# Design review of a nanobody against a Geminicoccus response regulator

A leucine midway along a helix of the target, a response regulator from Geminicoccus, lay where the nanobody's CDR loops converged. Hydrophobic and acidic side chains surrounded it, and a target loop ran alongside.

Target sequence: MRRVLLVEDETLVALLLEDMLDDLGFEVVEVASQLETALDLVERVAFDVAVLDVNLGGYIRSFPVADRLRLRGIPFIFATGHERSGLAIAYPGTPVVQKPFRRDELSEALQRALAKNRS

Starting nanobody: EVQLVESGGGLVQPGGSLTLSCAASGSSISRYAVAWYRQAPGKKRELVAGITIGGRAKYMDSVKGRFTISRDNAKNSVYLQMNSLRAEDTAVYYCAALMWDPDQALSEDEYWGQGTLVTVSS

Backbone model:
Amino acid sequence: MRRVLLVEDETLVALLLEDMLDDLGFEVVEVASQLETALDLVERVAFDVAVLDVNLGGYIRSFPVADRLRLRGIPFIFATGHERSGLAIAYPGTPVVQKPFRRDELSEALQRALAKNRS
Amino acid sequence: EVQLVESGGGLVQPGGSLTLSCAASGSSISRYAVAWYRQAPGKKRELVAGITIGGRAKYMDSVKGRFTISRDNAKNSVYLQMNSLRAEDTAVYYCAALMWDPDQALSEDEYWGQGTLVTVSS
């Protein structure tokens, strides 16, 4: 079972993402709602892929988490409501699902992230 | 569309217990993730506990071990059991819900109840 670190500041959205990931056969092992917590978890917790919301509230972005994951060779995707085109420039090749998205869109993005990182 | 009504609030002494109910109507709560929030006077609303559609519970640190969230889909309700209550637990408590249908995109429409007051005072 693939383990997921979820970084999302909106609680109801995070709960639904857990349901969606469970339905897809993933296990959410940690949820971080704040940047500092997410950075700490990346260093302390074992997981196979991360799902990152770009905006964590208060104009705080998850980019430092994405950068740390890249340095550690851990695959990740973005799940975001805004600025998809800017992500393609800043993080070329990183899968992005734009909210609102369906289960199959999340699944495809995760499979692409996991497949790309093995090559 | 779901309508949510909270109940079970009241005045209780420190160390006491209350059970809050979030009763749903108009739709089955079984398709919703549900969270309890609270707001004390002059403070921002904060998460207390949440429960996924699959029944997995999450809690803020200050209530872990004291509060238990549960769902009863047959009664179309979600509950918050609050034990070992403290003065800082005094707040208006709200339940909120967000629906997910596997065949549709993730909804952005949150539904909220009107709140129930919990006062912890000696």

Every structure and outcome here came from computational prediction, and nothing was measured at the bench. Numbering is sequential along each chain and follows no antibody scheme.

In the starting design, that leucine, target Leu16, met binder Ala33 in CDR1, Ile53 in CDR2, and Leu98, Trp100 and Leu106 in CDR3. CDR2 also engaged the target's acidic Glu18, Asp19 and Asp22, while CDR3 reached the target loop at Pro100 and Phe101. Each trial made one swap in the parent, the best design up to that point, and was compared with it.

1. The swap p.Asp103Gly removed a CDR3 aspartate that only grazed target Arg102. Predicted affinity increased greatly, and the variant became the parent. Gly103 formed a backbone hydrogen bond to that arginine. Glycine allows backbone angles that other residues disfavor, which may have let the loop turn into position for the bond.

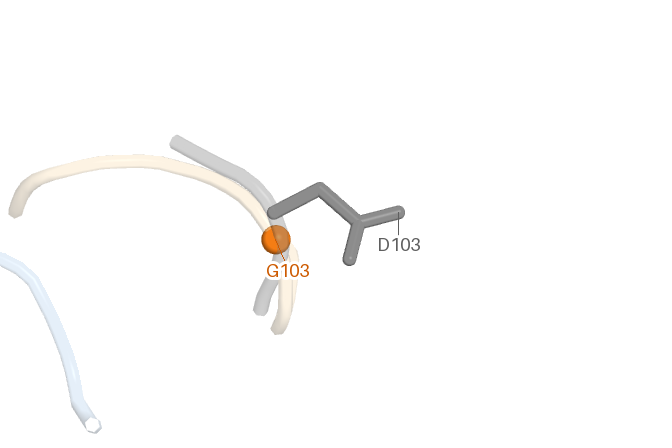
Close-up of p.Asp103Gly, with the old residue gray and the new one orange; target residues, blue in these views, are too distant to appear here. These views use one predicted model apiece and draw its polar contacts as dashes; the text follows the consensus of the predictions, so the two can differ.

2. In CDR2, p.Gly54Asn added a side chain where the backbone hydrogen-bonded to target Asp19. The swap was expected to reduce affinity sharply. Asn54 rested against Asp19 without the backbone bond, and binder Thr52 hydrogen-bonded to that aspartate instead. Binder Ile53 lost its packing there, and binder Arg56 lost its salt bridge to target Glu18, suggesting that the fit of CDR2 as a whole had been disturbed.

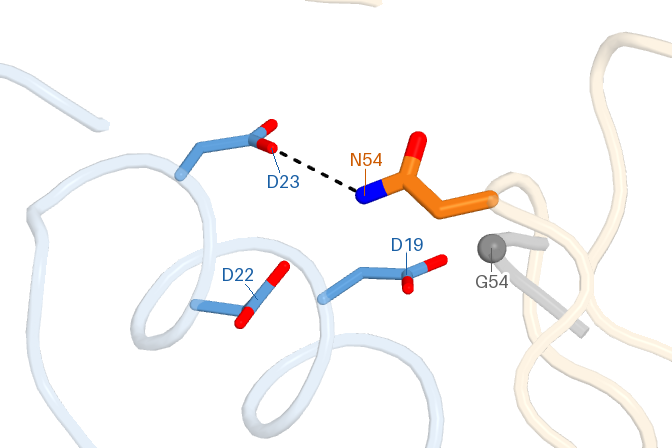
The p.Gly54Asn swap beside target Asp19, Asp22 and Asp23.

3. With p.Gly103Ile, a branched hydrophobic residue replaced the CDR3 glycine whose backbone bonded to target Arg102. Predicted affinity decreased steeply. The nanobody could not be placed reliably on the target, so no contacts could be read. Isoleucine restricts the backbone and may have prevented a turn that glycine made easily.

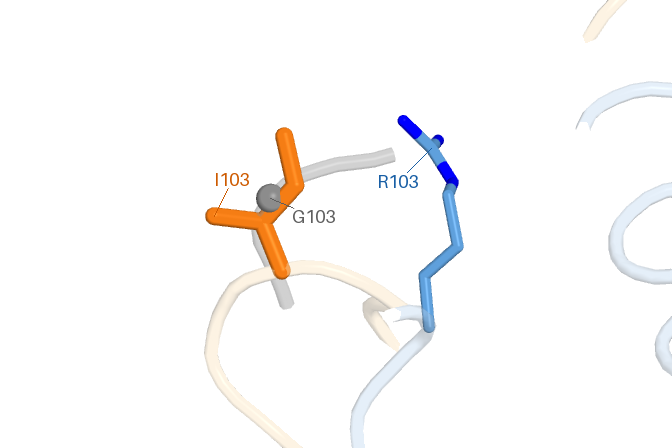
The binder's p.Gly103Ile swap near target Arg103.

4. The swap p.Trp100Phe shrank a CDR3 aromatic residue that lay across target Leu16, Asp19, Met20, Asp23 and Arg103. A large decrease in predicted affinity followed. No trustworthy model of the complex emerged, but the smaller ring probably could not span the surface that the indole had covered.

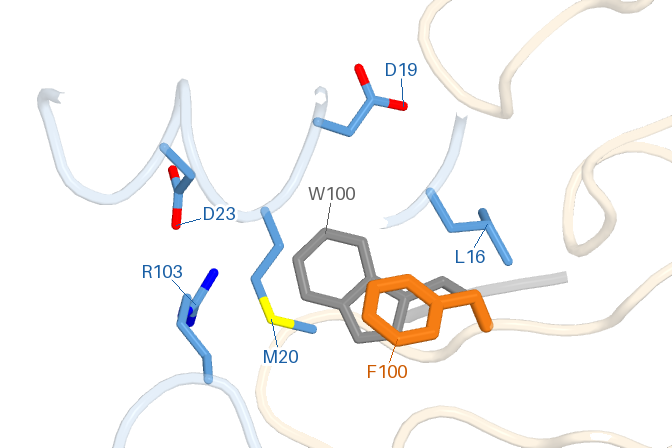
The p.Trp100Phe swap among target Leu16, Asp19, Met20, Asp23 and Arg103.

5. In p.Ala105Phe, a large ring was added to the CDR3 alanine that sat against target Pro100 and Phe101. This was expected to reduce affinity severely, and the binding geometry became uncertain. A plausible reason is that the nanobody approached the target loop too closely to leave room for much more than a methyl group.

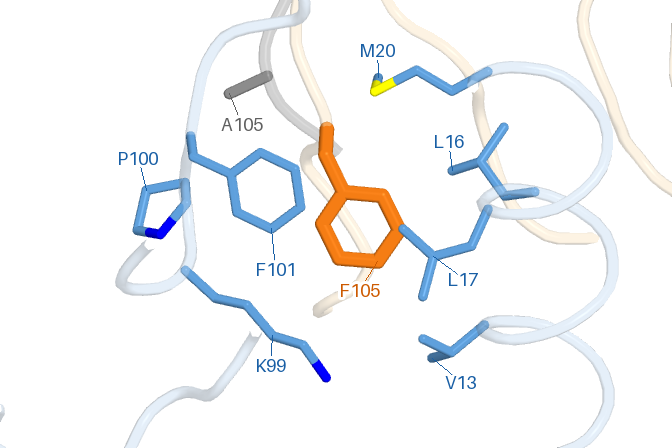
The p.Ala105Phe swap with target Val13, Leu16, Leu17, Met20, Lys99, Pro100 and Phe101.

6. The swap p.Gln104Tyr changed a CDR3 residue in light contact with target Phe101 and Arg102. Predicted affinity decreased greatly. Tyrosine brushed the same residues, but contacts shifted elsewhere. Binder Arg56 and Lys58 made new ones with the helix, while binder Ala33, Ala35 and Ile53 lost their packing against target Leu15, Leu12 and Leu16, respectively. The nanobody may have tilted away from the hydrophobic center, though the local contacts did not show why.

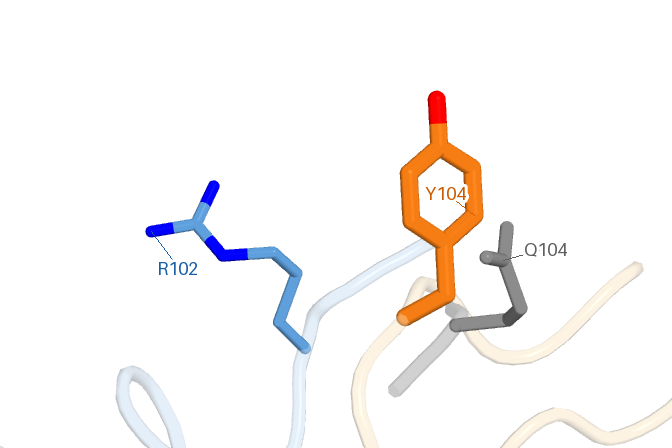
The p.Gln104Tyr swap next to target Arg102.

7. In CDR2, p.Lys58His replaced a lysine that formed a salt bridge with target Glu18. The swap was expected to enhance affinity and joined Gly103 in the parent. His58 held Glu18 through a hydrogen bond and also leaned on target Leu15. A compact polar ring probably suited this border between acidic and hydrophobic surface because it could engage both.

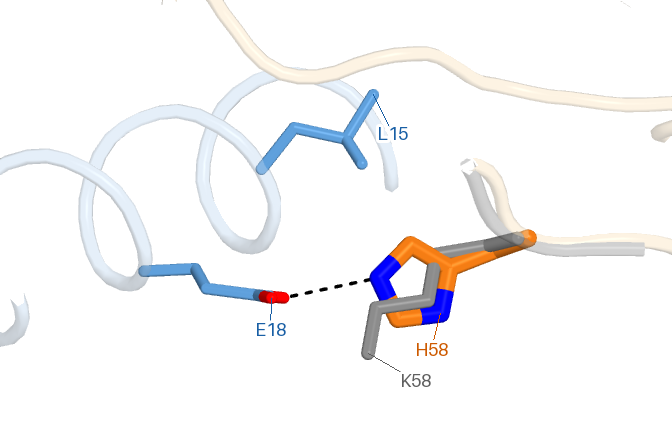
The p.Lys58His swap with target Leu15 and Glu18.

8. The swap p.Pro102Trp put a bulky ring in place of a CDR3 proline that only skimmed target Asp23 and Arg103. Predicted affinity decreased sharply. Trp102 settled against target Met20, and binder Trp100 moved from target Asp19, Asp23 and Arg103 toward target Leu17, Pro100 and Phe101. The new ring may have displaced Trp100, or losing proline may have changed the loop's shape.

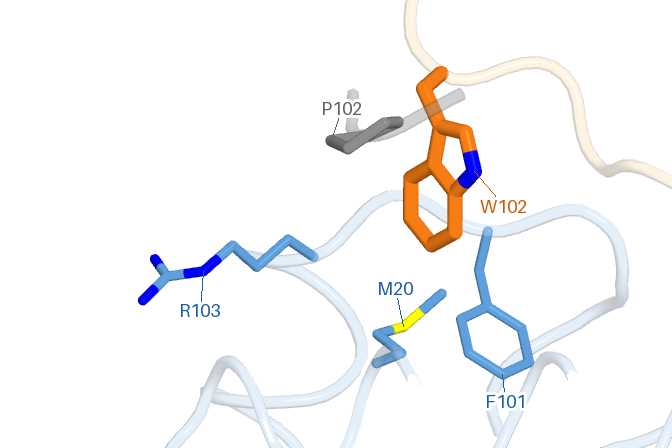
The p.Pro102Trp swap with target Met20, Phe101 and Arg103, the parent overlaid on the variant's pose.

9. At the same proline, with its faint contacts to target Asp23 and Arg103, p.Pro102Ile introduced an aliphatic side chain. It too was expected to reduce affinity greatly. Ile102 found no consistent partner on the target. Binder Trp100 again left target Asp19 and Asp23 for Leu17, and binder Arg56 lost its packing against target Glu18. Similar shifts from such different replacements suggested that proline shaped the loop that positioned Trp100.

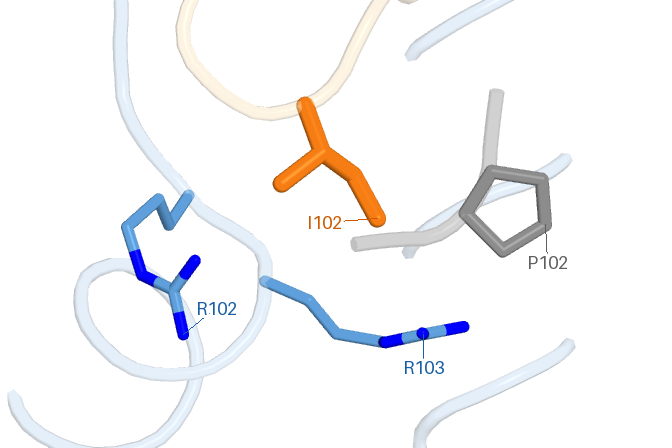
The p.Pro102Ile swap with target Arg102 and Arg103, the parent overlaid on the variant's pose.

10. With p.Gly54Lys, a positive charge entered the CDR2 position whose backbone bonded to target Asp19. Predicted affinity was essentially unchanged, and the parent kept glycine. Lys54 preserved the backbone bond, unlike asparagine, and formed salt bridges with target Asp22 and Asp23. Binder Trp100, however, lost its packing against target Asp19 and Asp23, which may have offset the gain.

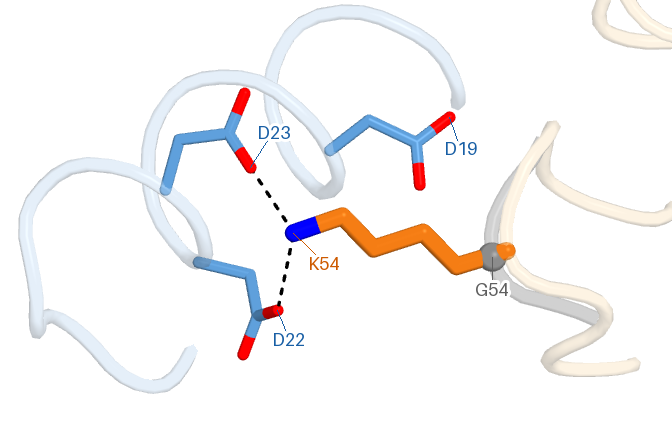
The p.Gly54Lys swap beside target Asp19, Asp22 and Asp23.

11. The swap p.Ile53Ser put a small polar residue in place of the CDR2 isoleucine that lay against target Leu16 and Asp19 and bonded to the latter through its backbone. The decrease in predicted affinity was large. The complex could not be modelled with confidence, but the likely cost was the loss of hydrophobic cover over Leu16.

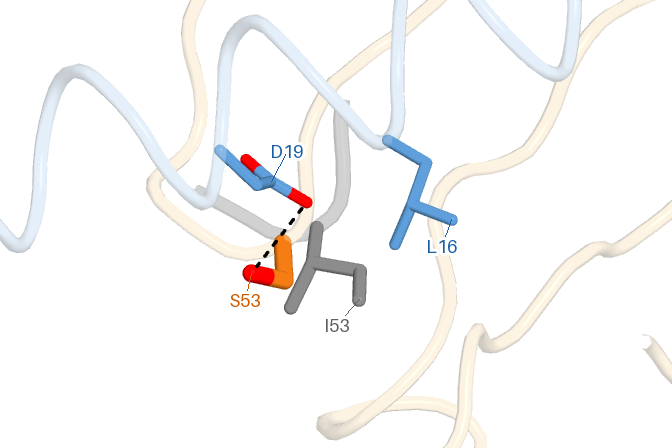
The p.Ile53Ser swap with target Leu16 and Asp19.

12. At the base of CDR3, p.Ala96Tyr enlarged a residue that scarcely reached target Leu12. The swap was expected to reduce affinity heavily, and no dependable binding mode was found. Tyrosine may have crowded the helix or the nanobody's own loop, since a light contact need not mean spare room.

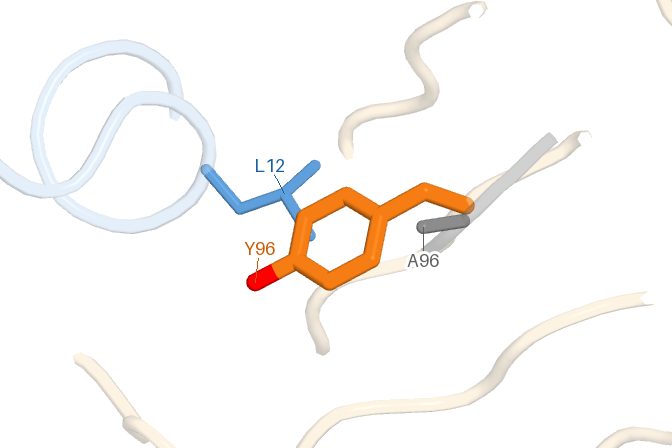
The p.Ala96Tyr swap near target Leu12, the variant overlaid on the parent's pose.

13. The swap p.Ile53Thr kept a branched side chain against target Leu16 and Asp19 but shortened it and added a hydroxyl. Predicted affinity decreased greatly. Thr53 retained the backbone bond and added a hydrogen bond to Asp19, yet no longer covered Leu16. Binder Arg56, Leu98 and Trp100 also lost contacts with target Asp22, Val13 and Arg103, respectively. Together with the serine variant, this suggested that hydrophobic bulk mattered more here than extra polar bonding.

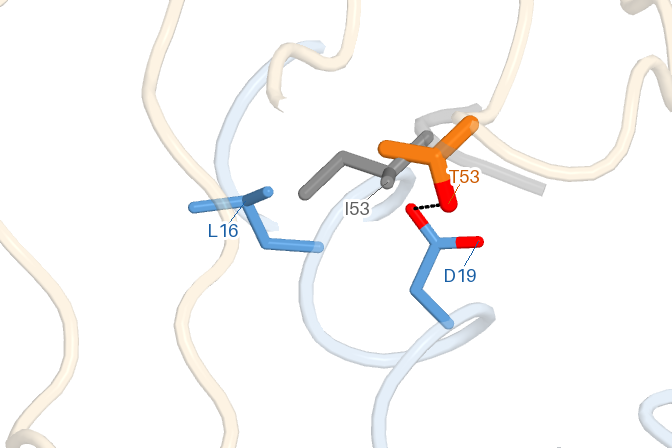
The p.Ile53Thr swap with target Leu16 and Asp19.

14. In CDR3, p.Ala105Met placed a long, flexible side chain where alanine met target Pro100 and Phe101. This was expected to reduce affinity by a wide margin. Met105 kept only the Phe101 contact. Binder Leu106 lost its backbone bond to that residue, and binder Trp100 parted from target Arg103. As with phenylalanine, the added bulk probably pushed CDR3 away from the target loop.

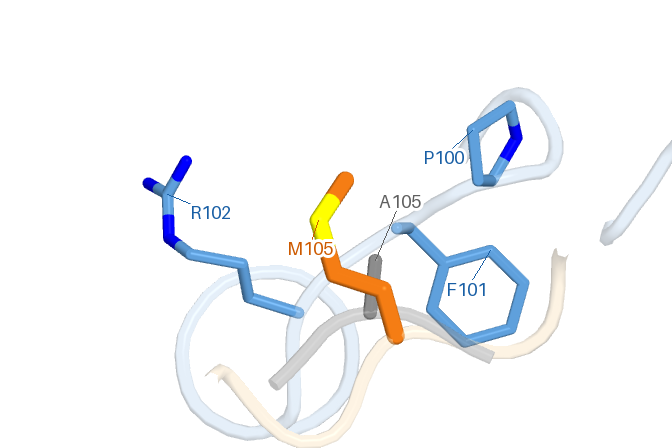
The p.Ala105Met swap with target Pro100, Phe101 and Arg102.

15. The swap p.Leu106Ile moved the branch point of a CDR3 residue that nestled against target Leu16, Leu17 and Met20 and shared a backbone hydrogen bond with target Phe101. Predicted affinity increased, and the variant became the parent. Ile106 met the same helix residues but lacked the backbone bond. The contacts did not explain the gain, although a closer fit of shape was possible.

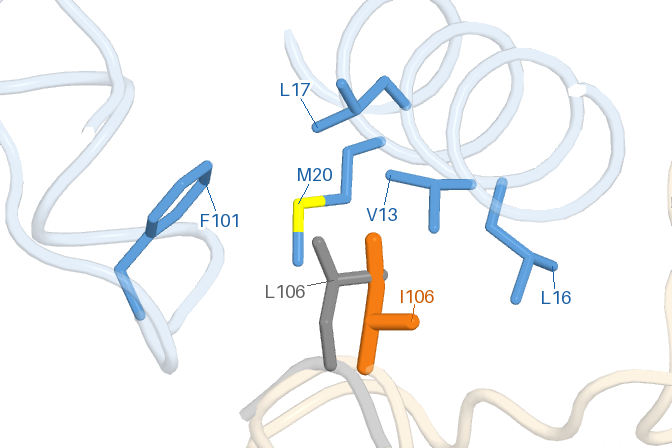
The p.Leu106Ile swap among target Val13, Leu16, Leu17, Met20 and Phe101.

16. With p.Trp100Leu, an aliphatic residue replaced the CDR3 indole spanning target Leu16, Asp19, Met20, Asp23 and Arg103. Predicted affinity decreased, so tryptophan stayed. Leu100 reached only target Leu16 and Met20, and binder Ala105 lost contact with target Pro100. Leucine apparently supplied the hydrophobic character but not the breadth needed to reach the polar rim.

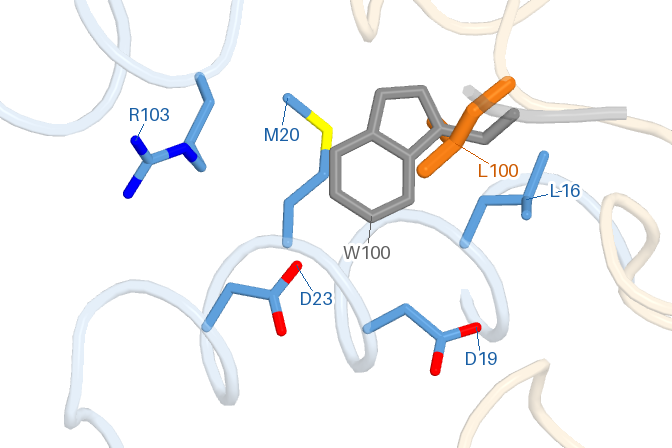
The p.Trp100Leu swap among target Leu16, Asp19, Met20, Asp23 and Arg103.

The best design in the series was p.Lys58His/p.Asp103Gly/p.Leu106Ile. Together these swaps were expected to enhance affinity greatly over the starting design, and the interface was modelled with confidence.

Final nanobody: EVQLVESGGGLVQPGGSLTLSCAASGSSISRYAVAWYRQAPGKKRELVAGITIGGRAHYMDSVKGRFTISRDNAKNSVYLQMNSLRAEDTAVYYCAALMWDPGQAISEDEYWGQGTLVTVSS

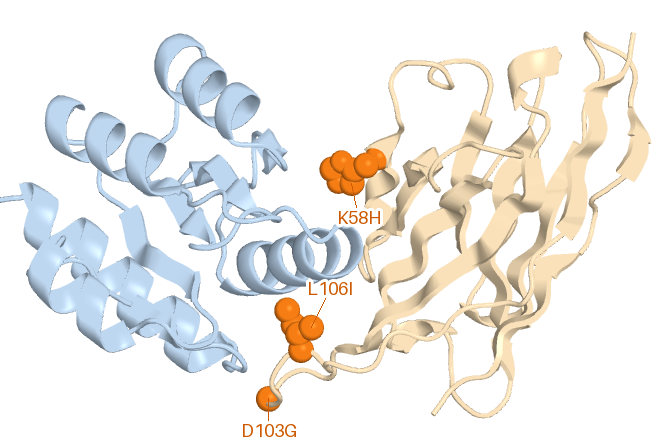
The whole final complex, with the target pale blue, the nanobody pale orange and the side chains that differ from the start as orange spheres.

The predictions favored a binder that covered the hydrophobic face of the target helix, from Leu12 to Met20, and met its acidic edge with polar groups. On the binder, that meant a broad tryptophan at 100 and hydrophobic isoleucines at 53 and 106, alongside Ala33 and Leu98, which were never varied. Along the acidic edge, the favored design used the backbone of binder residues 53 and 54 to bond with target Asp19, and binder Arg56, also unvaried, to pair with target Glu18 and Asp22. Histidine was preferred to lysine at binder position 58, where it reached both target Leu15 and Glu18.

Near the target loop, the predictions favored a compact CDR3 with proline at 102, glycine at 103 and alanine at 105. They disfavored bulky replacements at binder positions 96, 102, 103, 104 and 105, small polar residues at 53, asparagine at 54 and smaller side chains at 100. New salt bridges or hydrogen bonds brought no predicted benefit when they came at the expense of packing by binder Ile53 or Trp100.